Scientist: How does an antibody grip a site that mixes greasy helical side chains, charges of both signs and an exposed stretch of backbone? That is the problem posed by this LysR substrate-binding domain-containing protein from Rhodobacterales.

The target sequence is: MSVEKVIDISISSNFHEFIPSAILRLQYIFPNIKIEVTAEGLTAFGTLEADVPKFEREVIYQIYREKIFHETLPLRQSLYQMLAL

The starting antibody Fv is: VH: QVQLQQSGPGLVKPSQTLSLTCGISGDSVSDGYVTYNWLRQSPSRGLEWLGRTKDGIIKGNDYAVSMKSRITINPDTSRNQFSLQLNSVTPEDTAVYYCARRAYSLDDDEEEYIDVWGRGTLVTVSS VL: QSVLTQPPSASGTPGQRVTISCSGSSSNIGSDYLNWYQQVPGKPPKLLIYYASKRASGVSDRFSGSKSGTSASLAISGLQSEDEADYYCEAQESNSVIYVFGGGTKLTVL

Predicted structure:
Amino acid sequence: MSVEKVIDISISSNFHEFIPSAILRLQYIFPNIKIEVTAEGLTAFGTLEADVPKFEREVIYQIYREKIFHETLPLRQSLYQMLAL
Amino acid sequence: QVQLQQSGPGLVKPSQTLSLTCGISGDSVSDGYVTYNWLRQSPSRGLEWLGRTKDGIIKGNDYAVSMKSRITINPDTSRNQFSLQLNSVTPEDTAVYYCARRAYSLDDDEEEYIDVWGRGTLVTVSS
Amino acid sequence: QSVLTQPPSASGTPGQRVTISCSGSSSNIGSDYLNWYQQVPGKPPKLLIYYASKRASGVSDRFSGSKSGTSASLAISGLQSEDEADYYCEAQESNSVIYVFGGGTKLTVL
Repeated sequence: MSVEKVIDISISSNFHEFIPSAILRLQYIFPNIKIEVTAEGLTAFGTLEADVPKFEREVIYQIYREKIFHETLPLRQSLYQMLAL
Repeated sequence: QVQLQQSGPGLVKPSQTLSLTCGISGDSVSDGYVTYNWLRQSPSRGLEWLGRTKDGIIKGNDYAVSMKSRITINPDTSRNQFSLQLNSVTPEDTAVYYCARRAYSLDDDEEEYIDVWGRGTLVTVSS
Repeated sequence: QSVLTQPPSASGTPGQRVTISCSGSSSNIGSDYLNWYQQVPGKPPKLLIYYASKRASGVSDRFSGSKSGTSASLAISGLQSEDEADYYCEAQESNSVIYVFGGGTKLTVL
């Protein structure tokens, strides 16, 4: 399998903290793609020719889901404690 | 409740630059998972998509192929607004211009739609 | 000329069912990205249907959408005078981030 760069994605700095967790899900969804964190966001390697727009949308989606998960964590922890007790 | 407030001149002379601004309340221009778009509507060309910011998570812009050489869209996070600049206008650029928010469905990232429209700004290009 | 073809007009009487078509090609309507907007005169467009058949929040169940092949349809049942408006379909071109609209259909309620 050739290792070719497919795309560089520039991600706004206020979302950079969510990139590592999003990559875990992206690699599951796109198992033939290697993703590296960069200073500007991420770079994807592999074969994505006809699917570049779909990959880009999935990156957006996974980062957004990590943000929402992170922002709702205090409420979810509080609810779990209430239900366990 | 997201609202969009458009501003800018309603009259522009040929060969000049059309400039419009769209203010956002109830959301952030960089909050993510939405994009902020410009469209226009005229009797002769109907409803046309002109371009957008990327969705606040990914930097950059997408522009309609026919507009790429003349259009610039700039987000401004400090003022929570985004702008349209269209260079070298002609009378054929006379239209009602809309700013709009395009969102993805929370259930599926392939479900996109414009869910909020500005009120529209008539821009007349006349000498 | 619009990439998506809609009839320029449609009409019906109160209580009737009216359909508005949107015809395209496999490069746009072949996917499920297809939205319908209502534009009442003097106002901006408003989302009715997204993803071919899903109603936007607050939209009456009198509105429904469907898609088959390269054609899509908006149906309005129990027609009311306030349904008199322009209706636009929107699709995305395959493998691109380009949005295209139909030419619009002016619905008259007789």

Colleague: Nothing here comes from an assay; the structures and the effects on binding are all computed. H: and L: mark the binder's heavy and light chains, each numbered sequentially, and target residues have no prefix. Each round builds on the best design so far, called the reference.

Scientist: In CDR-H2, H:K54 forms a salt bridge with E56, while H:K59 pairs backbones with S10 and rests against S12. Is binding preserved, improved or reduced following H:K54->L and H:K59->I?

Colleague: Greatly reduced, by prediction, so the starting design stays the reference. No reliable pose emerges. Losing a positive partner for E56 is a plausible cause, though the two replacements cannot be separated.

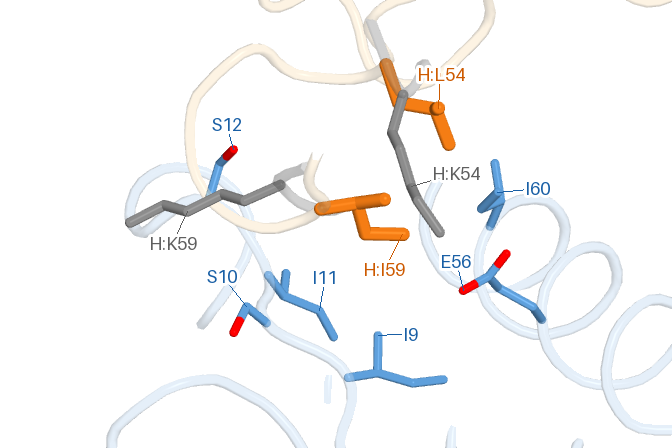
H:K54->L and H:K59->I are laid onto the earlier pose near S10, S12 and E56, with old side chains gray, new ones orange and target residues blue. Dashes in these pictures mark polar contacts in a single prediction; the text goes by what most predictions agree on, which may be fewer bonds.

Scientist: H:S30 grazes F15. H:I57 pairs backbones with S12 and nestles among F15, I60, I63 and Y64, while H:I58 lies against I9, E56 and I60. Do H:S30->T, H:I57->L and H:I58->W leave affinity intact?

Colleague: No, predicted affinity drops sharply, and the binder's placement becomes uncertain. This hydrophobic patch may not accept leucine's different branching or tryptophan's bulk.

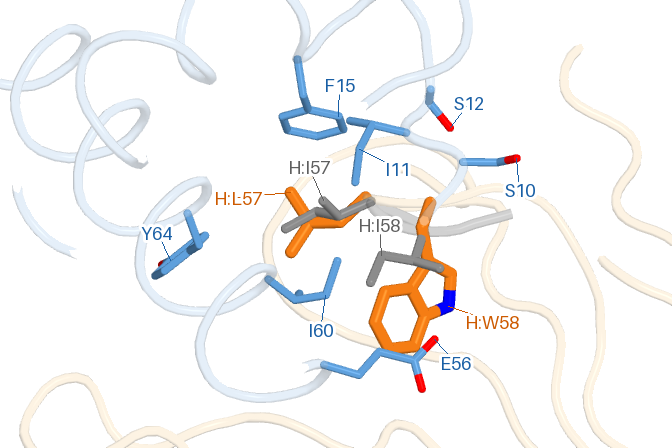
H:I57->L and H:I58->W are shown with S12, F15, E56, I60 and Y64.

Scientist: Evaluate H:D55->A with H:I58->A. The aspartate has no lasting contact, and the isoleucine touches I9, E56 and I60.

Colleague: The variant probably matches the reference, and is not carried forward. H:A58 retains only I60, while H:I57 picks up I11. The full isoleucine at H:58 seems dispensable here, perhaps because its neighbour compensates.

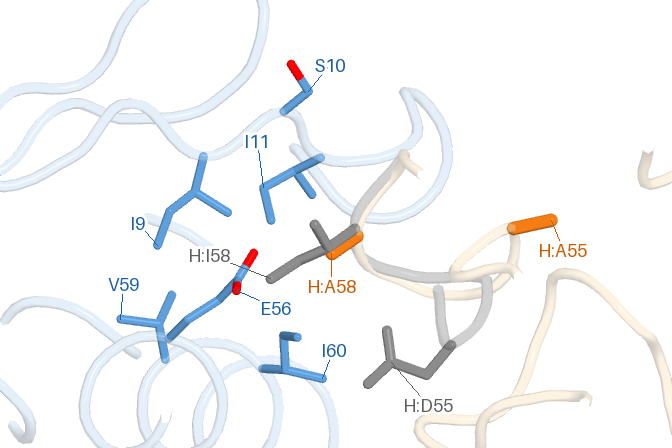
H:D55->A and H:I58->A are shown with I9, I11, E56 and I60.

Scientist: H:G56 hydrogen-bonds to S12 through its backbone, and H:Y104 in CDR-H3 leans on R57. Before I order H:G56->F with H:Y104->E, do they hurt binding?

Colleague: Yes, predicted binding suffers badly. With no dependable pose, I can only infer that the loop needs glycine's flexibility, or that glutamate cannot replace an aromatic face, even beside an arginine.

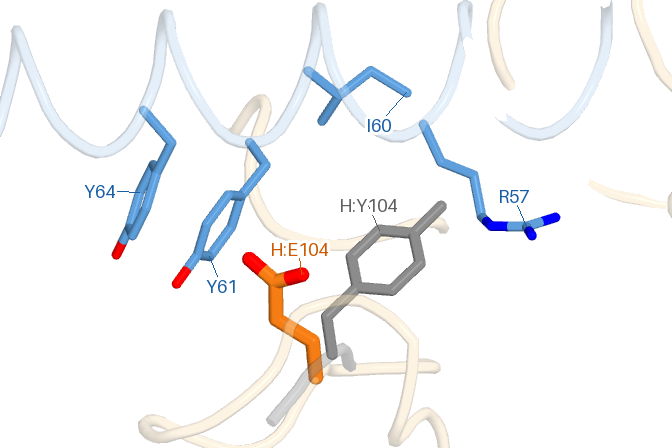
H:Y104->E is laid onto the earlier pose near R57, I60, Y61 and Y64.

Scientist: Suppose the reference acquires H:T35->S, H:K59->L and H:I114->E. Only the lysine has steady contacts, with S10 and S12. Which way does binding move?

Colleague: Steeply downward, most likely, and the complex is poorly defined. Leucine may suit the backbone pairing less well, or the other replacements may disturb the antibody's own structure.

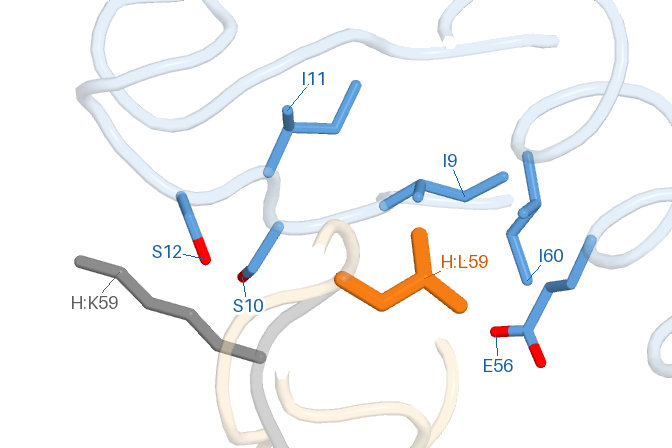
H:K59->L is shown with I9, S10, I11 and S12.

Scientist: H:I58 meets I9, E56 and I60, and H:L106 in CDR-H3 brushes Y61 and Y64. Is binding preserved, improved or reduced after H:I58->K and H:L106->E?

Colleague: Much reduced, in the prediction, with no trustworthy pose. Both replacements bring charge toward nonpolar surface, where shedding water probably costs more than any attraction to E56 repays.

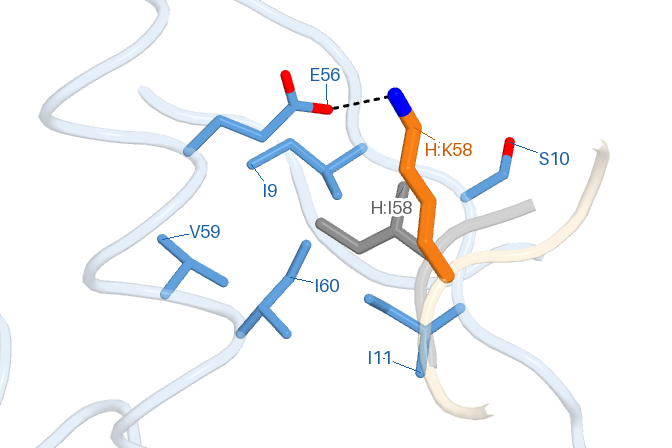
H:I58->K is shown with I9, E56, V59 and I60.

Scientist: H:G32 in CDR-H1 just reaches F15, and H:Y104 lies against R57. Does affinity survive H:G32->Y with H:Y104->E intact?

Colleague: No, computed affinity drops, and the new contacts are unresolved. Both rounds containing H:Y104->E lose, which suggests the ring matters, although each also replaces a glycine.

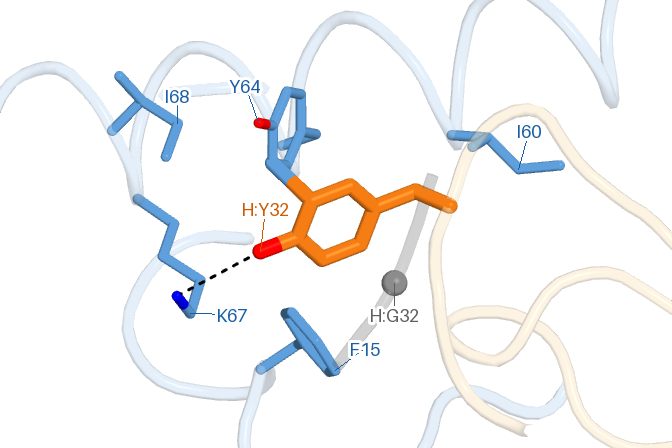
H:G32->Y is shown with F15, I60 and Y64.

Scientist: Evaluate H:Y33->M, H:G56->N and H:I57->L. The CDR-H1 tyrosine covers I60, Y61 and Y64, the other two bond to S12, and H:I57 also fills the patch around F15.

Colleague: This probably underperforms the reference. No pose is convincing, but the replacements at H:33 and H:57 remain hydrophobic, so altered shape or the loss of glycine may be responsible.

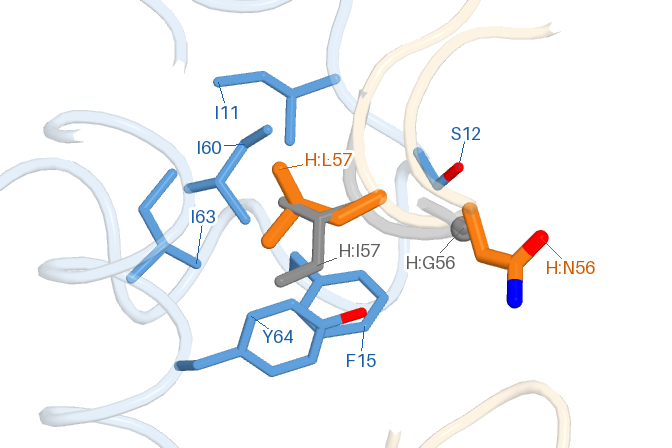
H:G56->N and H:I57->L are shown with S12, F15, I60, I63 and Y64.

Scientist: Before H:G32->P, H:I58->F and H:Y104->W go on the order sheet, do they hurt? The old residues respectively skim F15, contact I9, E56 and I60, and rest on R57.

Colleague: Yes, binding is expected to suffer. The binder finds no clear placement. Larger rings might crowd the helix, and proline might bend CDR-H1 unfavorably.

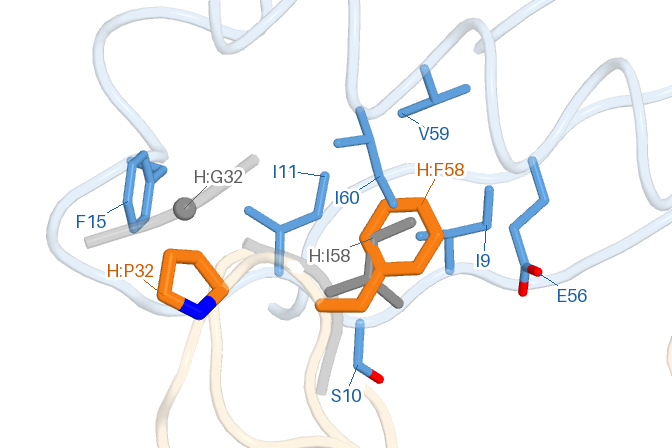
H:G32->P and H:I58->F are shown with I9, F15, E56 and I60.

Scientist: H:G56 bonds to S12, H:Y104 contacts R57, and H:L106 lightly meets Y61 and Y64. Where would binding go with H:G56->P, H:Y104->K and H:L106->D?

Colleague: Far downward, most likely, leaving no credible pose to inspect. Proline restricts the backbone, lysine could repel R57, and aspartate is a poor partner for aromatic faces. Any of these could contribute.

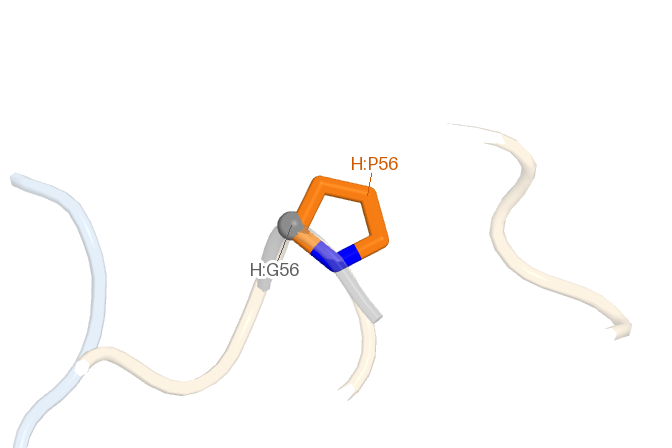
H:G56->P is shown with no target residue near enough to draw.

Scientist: H:D31 has no stable contact, while H:I58 touches I9, E56 and I60. Do H:D31->P and H:I58->V preserve, improve or reduce binding?

Colleague: They are predicted to reduce it. H:V58 keeps I9 and I60, H:P31 grazes Y64, and L:Y33 gains packing and a hydrogen bond with R57. Those contacts do not explain the loss. Since the variant with alanine at H:58 holds level, I suspect the proline.

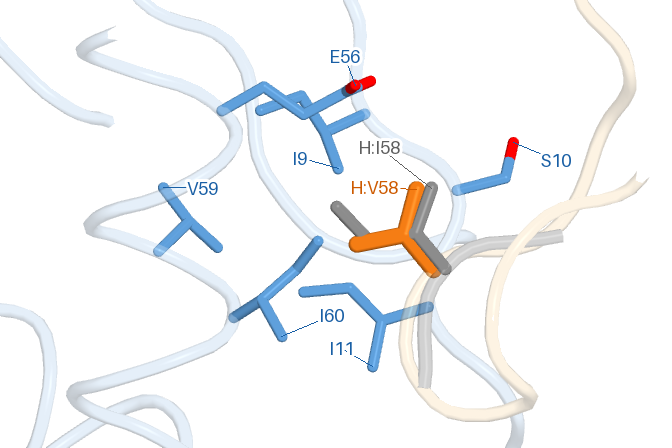
H:I58->V is shown with I9, E56 and I60.

Scientist: H:E112 in CDR-H3 only brushes R57, as L:N95 in CDR-L3 does A50 and P53. Do H:E112->G and L:N95->S leave affinity unchanged?

Colleague: No, predicted affinity actually increases, and this becomes the reference. The new residues make only faint contact, H:G112 with R57 and L:S95 with V52. However, L:S94 now pairs backbones with V52, L:Q92 meets P53 and L:Y33 meets R57. H:Y33 lets go of Y61, and H:D109 is no longer close to the like-charged E58. Better light-chain seating and less repulsion may explain the gain.

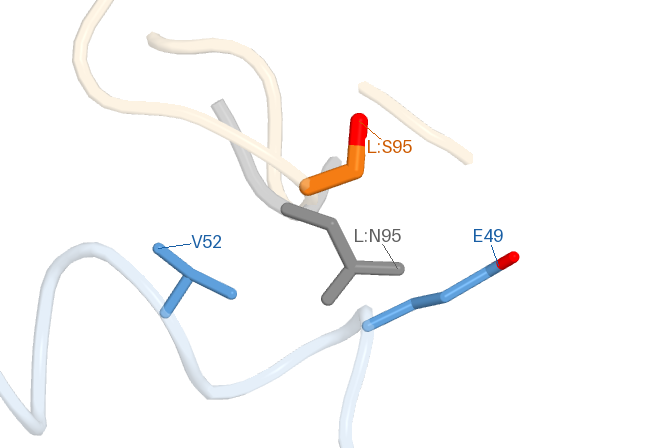
L:N95->S is shown near E49 and V52, with the old binder laid onto the new pose.

Scientist: Evaluate H:E110->P, H:E111->Y and H:Y113->V against that reference. Both glutamates skim R57, and the tyrosine has no persistent contact.

Colleague: The variant probably outperforms it, and all three replacements carry forward. H:Y111 settles against P53, while H:P110 and H:V113 make no steady contact. Aromatic rings stack well on proline, which may be the benefit, though loop shape and reduced negative charge could also count.

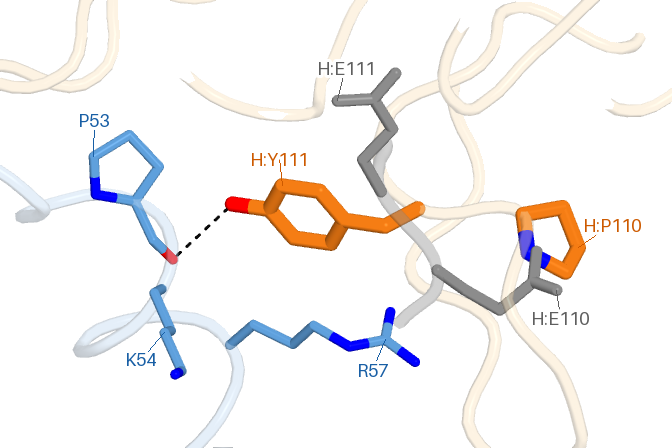
H:E110->P and H:E111->Y are shown with P53, K54 and R57.

Scientist: H:G56 and H:I57 bond to S12, the isoleucine sits among F15, I60, I63 and Y64, and H:Y111 covers P53. Before I order H:G56->L, H:I57->T and H:Y111->M, do they hurt?

Colleague: Yes, modelled binding suffers severely, and the pose shifts. H:L56 takes up F15 and I60, H:T57 loses the backbone pairing, and H:M111 leaves P53. H:Y104 loses a hydrogen bond to E56 and contact with I60, while H:R52 approaches the like-charged R57. Threonine is probably too small and polar for this anchor, and new contacts with Y61 and S10 seem not to compensate.

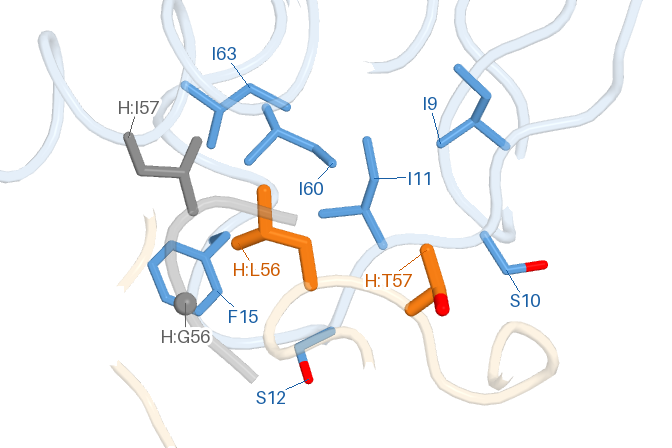
H:G56->L and H:I57->T are shown near S12, F15, I60 and I63, with the old binder laid onto the new pose.

Scientist: In the reference, H:Y33 rests on Y64, H:K59 pairs with S10 and touches S12, and L:S95 grazes V52. If it acquires H:Y33->F, H:K59->V and L:S95->K, which way does binding move?

Colleague: Upward, most likely, giving a new reference. H:F33 contacts both I60 and Y64. H:V59 keeps the backbone pairing and lies against S10 and S12. L:K95 reaches the target's L48 and hydrogen-bonds to its backbone, and L:Y33 bonds to D51 while touching P53. The bond from H:G56 to S12 is lost. Valine's preference for extended backbone, phenylalanine's nonpolar ring and lysine's reach may each help. The earlier losses with isoleucine and leucine at H:59 may therefore reflect their size or their companion replacements.

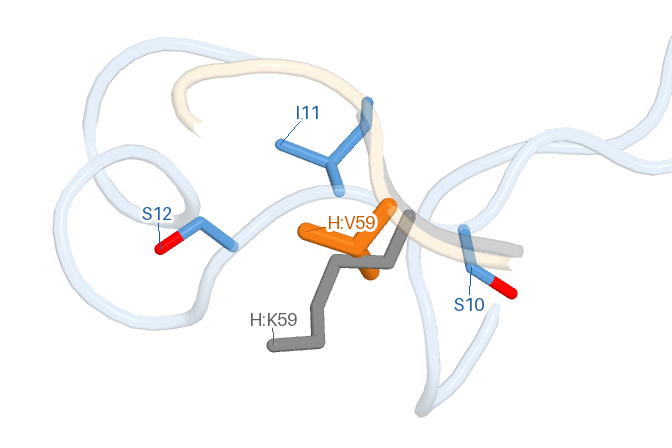
H:K59->V is shown with S10, I11 and S12.

Scientist: Now H:G32 skims I60, H:F33 contacts I60 and Y64, and L:S94 pairs backbones with V52. Is binding preserved, improved or reduced following H:G32->P, H:F33->Y and L:S94->G?

Colleague: Heavily reduced, by prediction. H:P32 gains a backbone hydrogen bond with R57 and contact with Y64, and H:Y33 lies on Y61 and Y64. But L:G94 releases V52, L:Y33 loses its bond to D51, and H:I57 and H:Y104 both leave I60. Those losses apparently outweigh the gains, which also include H:D55 on I60 and L:V97 on P53.

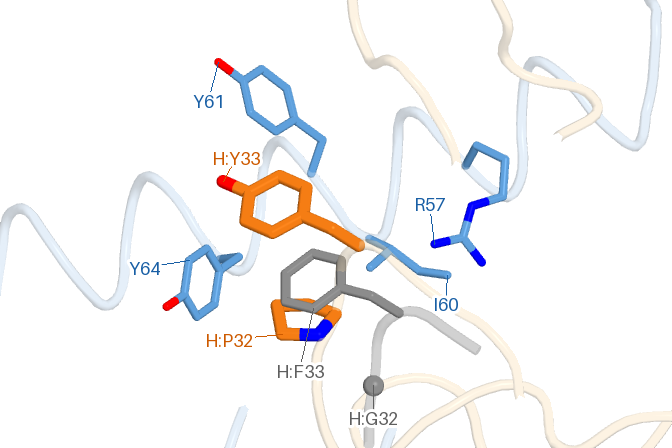
H:G32->P and H:F33->Y are shown with R57, I60, Y61 and Y64.

Scientist: H:R52 in CDR-H2 forms a salt bridge with E56, H:P110 brushes R57, and L:Y33 in CDR-L1 bonds to D51 and touches P53. Do H:R52->Q, H:P110->T and L:Y33->H leave affinity intact?

Colleague: No, predicted affinity drops. H:Q52 loses E56, L:H33 hardly reaches D51, and H:Y104 slips off I60, while H:T110 still brushes R57. Glutamine's lack of charge and histidine's shorter reach are the likelier causes.

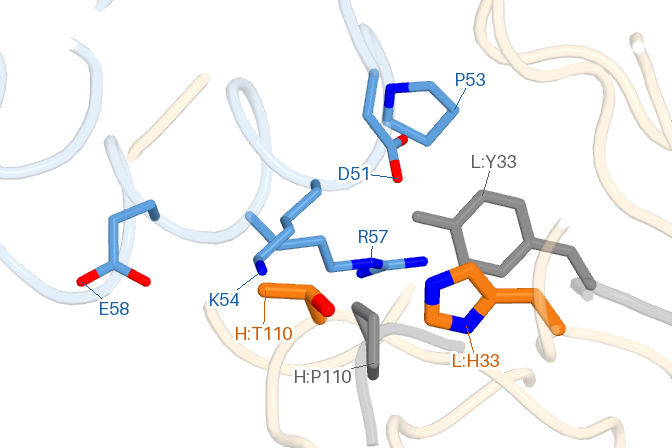
L:Y33->H and H:P110->T are shown with D51, P53 and R57.

Scientist: Evaluate H:F33->Y, H:P110->D and L:K95->N. The phenylalanine lies on I60 and Y64, the proline grazes R57, and the lysine holds the target's L48.

Colleague: This probably falls far short of the reference. H:Y33 trades Y64 for Y61, and H:D110 only skims R57. L:N95 makes glancing contacts without the bond to L48, and the pairing of L:S94 with V52 disappears. A loosened CDR-L3 is a plausible cause, though the added hydroxyl and negative charge may share the blame.

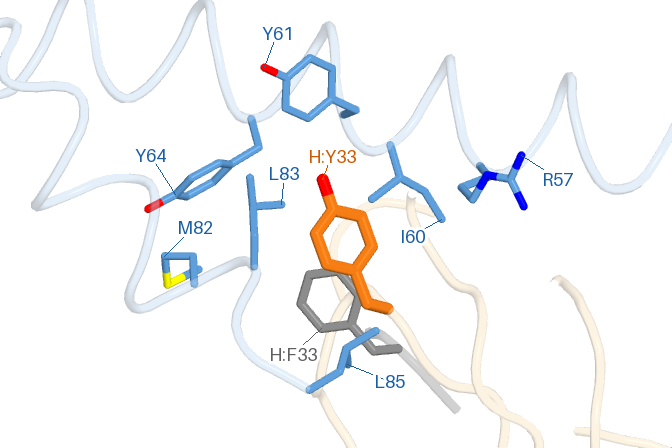
H:F33->Y is shown with R57, I60, Y61 and Y64.

Scientist: Which design is best overall?

Colleague: The one carrying H:Y33->F, H:K59->V, H:E110->P, H:E111->Y, H:E112->G, H:Y113->V and, by way of serine, L:N95->K. It is predicted to bind far better than the start, with a confidently modelled interface.

Its sequence is: VH: QVQLQQSGPGLVKPSQTLSLTCGISGDSVSDGFVTYNWLRQSPSRGLEWLGRTKDGIIVGNDYAVSMKSRITINPDTSRNQFSLQLNSVTPEDTAVYYCARRAYSLDDDPYGVIDVWGRGTLVTVSS VL: QSVLTQPPSASGTPGQRVTISCSGSSSNIGSDYLNWYQQVPGKPPKLLIYYASKRASGVSDRFSGSKSGTSASLAISGLQSEDEADYYCEAQESKSVIYVFGGGTKLTVL

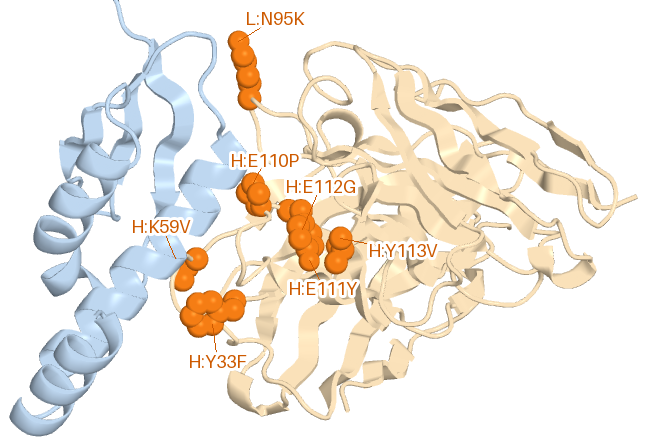
The whole final complex is shown with the target pale blue, the binder pale orange and the side chains that differ from the start as orange spheres.

Scientist: So what does this target want from a binder?

Colleague: The predictions favor a CDR-H2 that pairs backbones with S10 and S12, with isoleucine at H:57 among F15, I60, I63 and Y64, compact valine at H:59 and a modest nonpolar side chain at H:58. Along the helix, they favor phenylalanine at H:33, tyrosine at H:104 and leucine at H:106, with positive H:R52 and H:K54 facing E56. In the light chain, they favor L:Y33 and L:Q92 around D51 and P53, L:S94 pairing with V52, and a long hydrogen-bond donor at L:95 reaching the target's L48.

Because the replacements come in groups, each preference is an inference. With that caution, the predictions argue against replacing H:G32 or H:G56, putting large rings or charge at H:58, charging H:104 or H:106, loading CDR-H3 with acids, and giving up the salt bridges to E56 or the backbone pairing on either chain.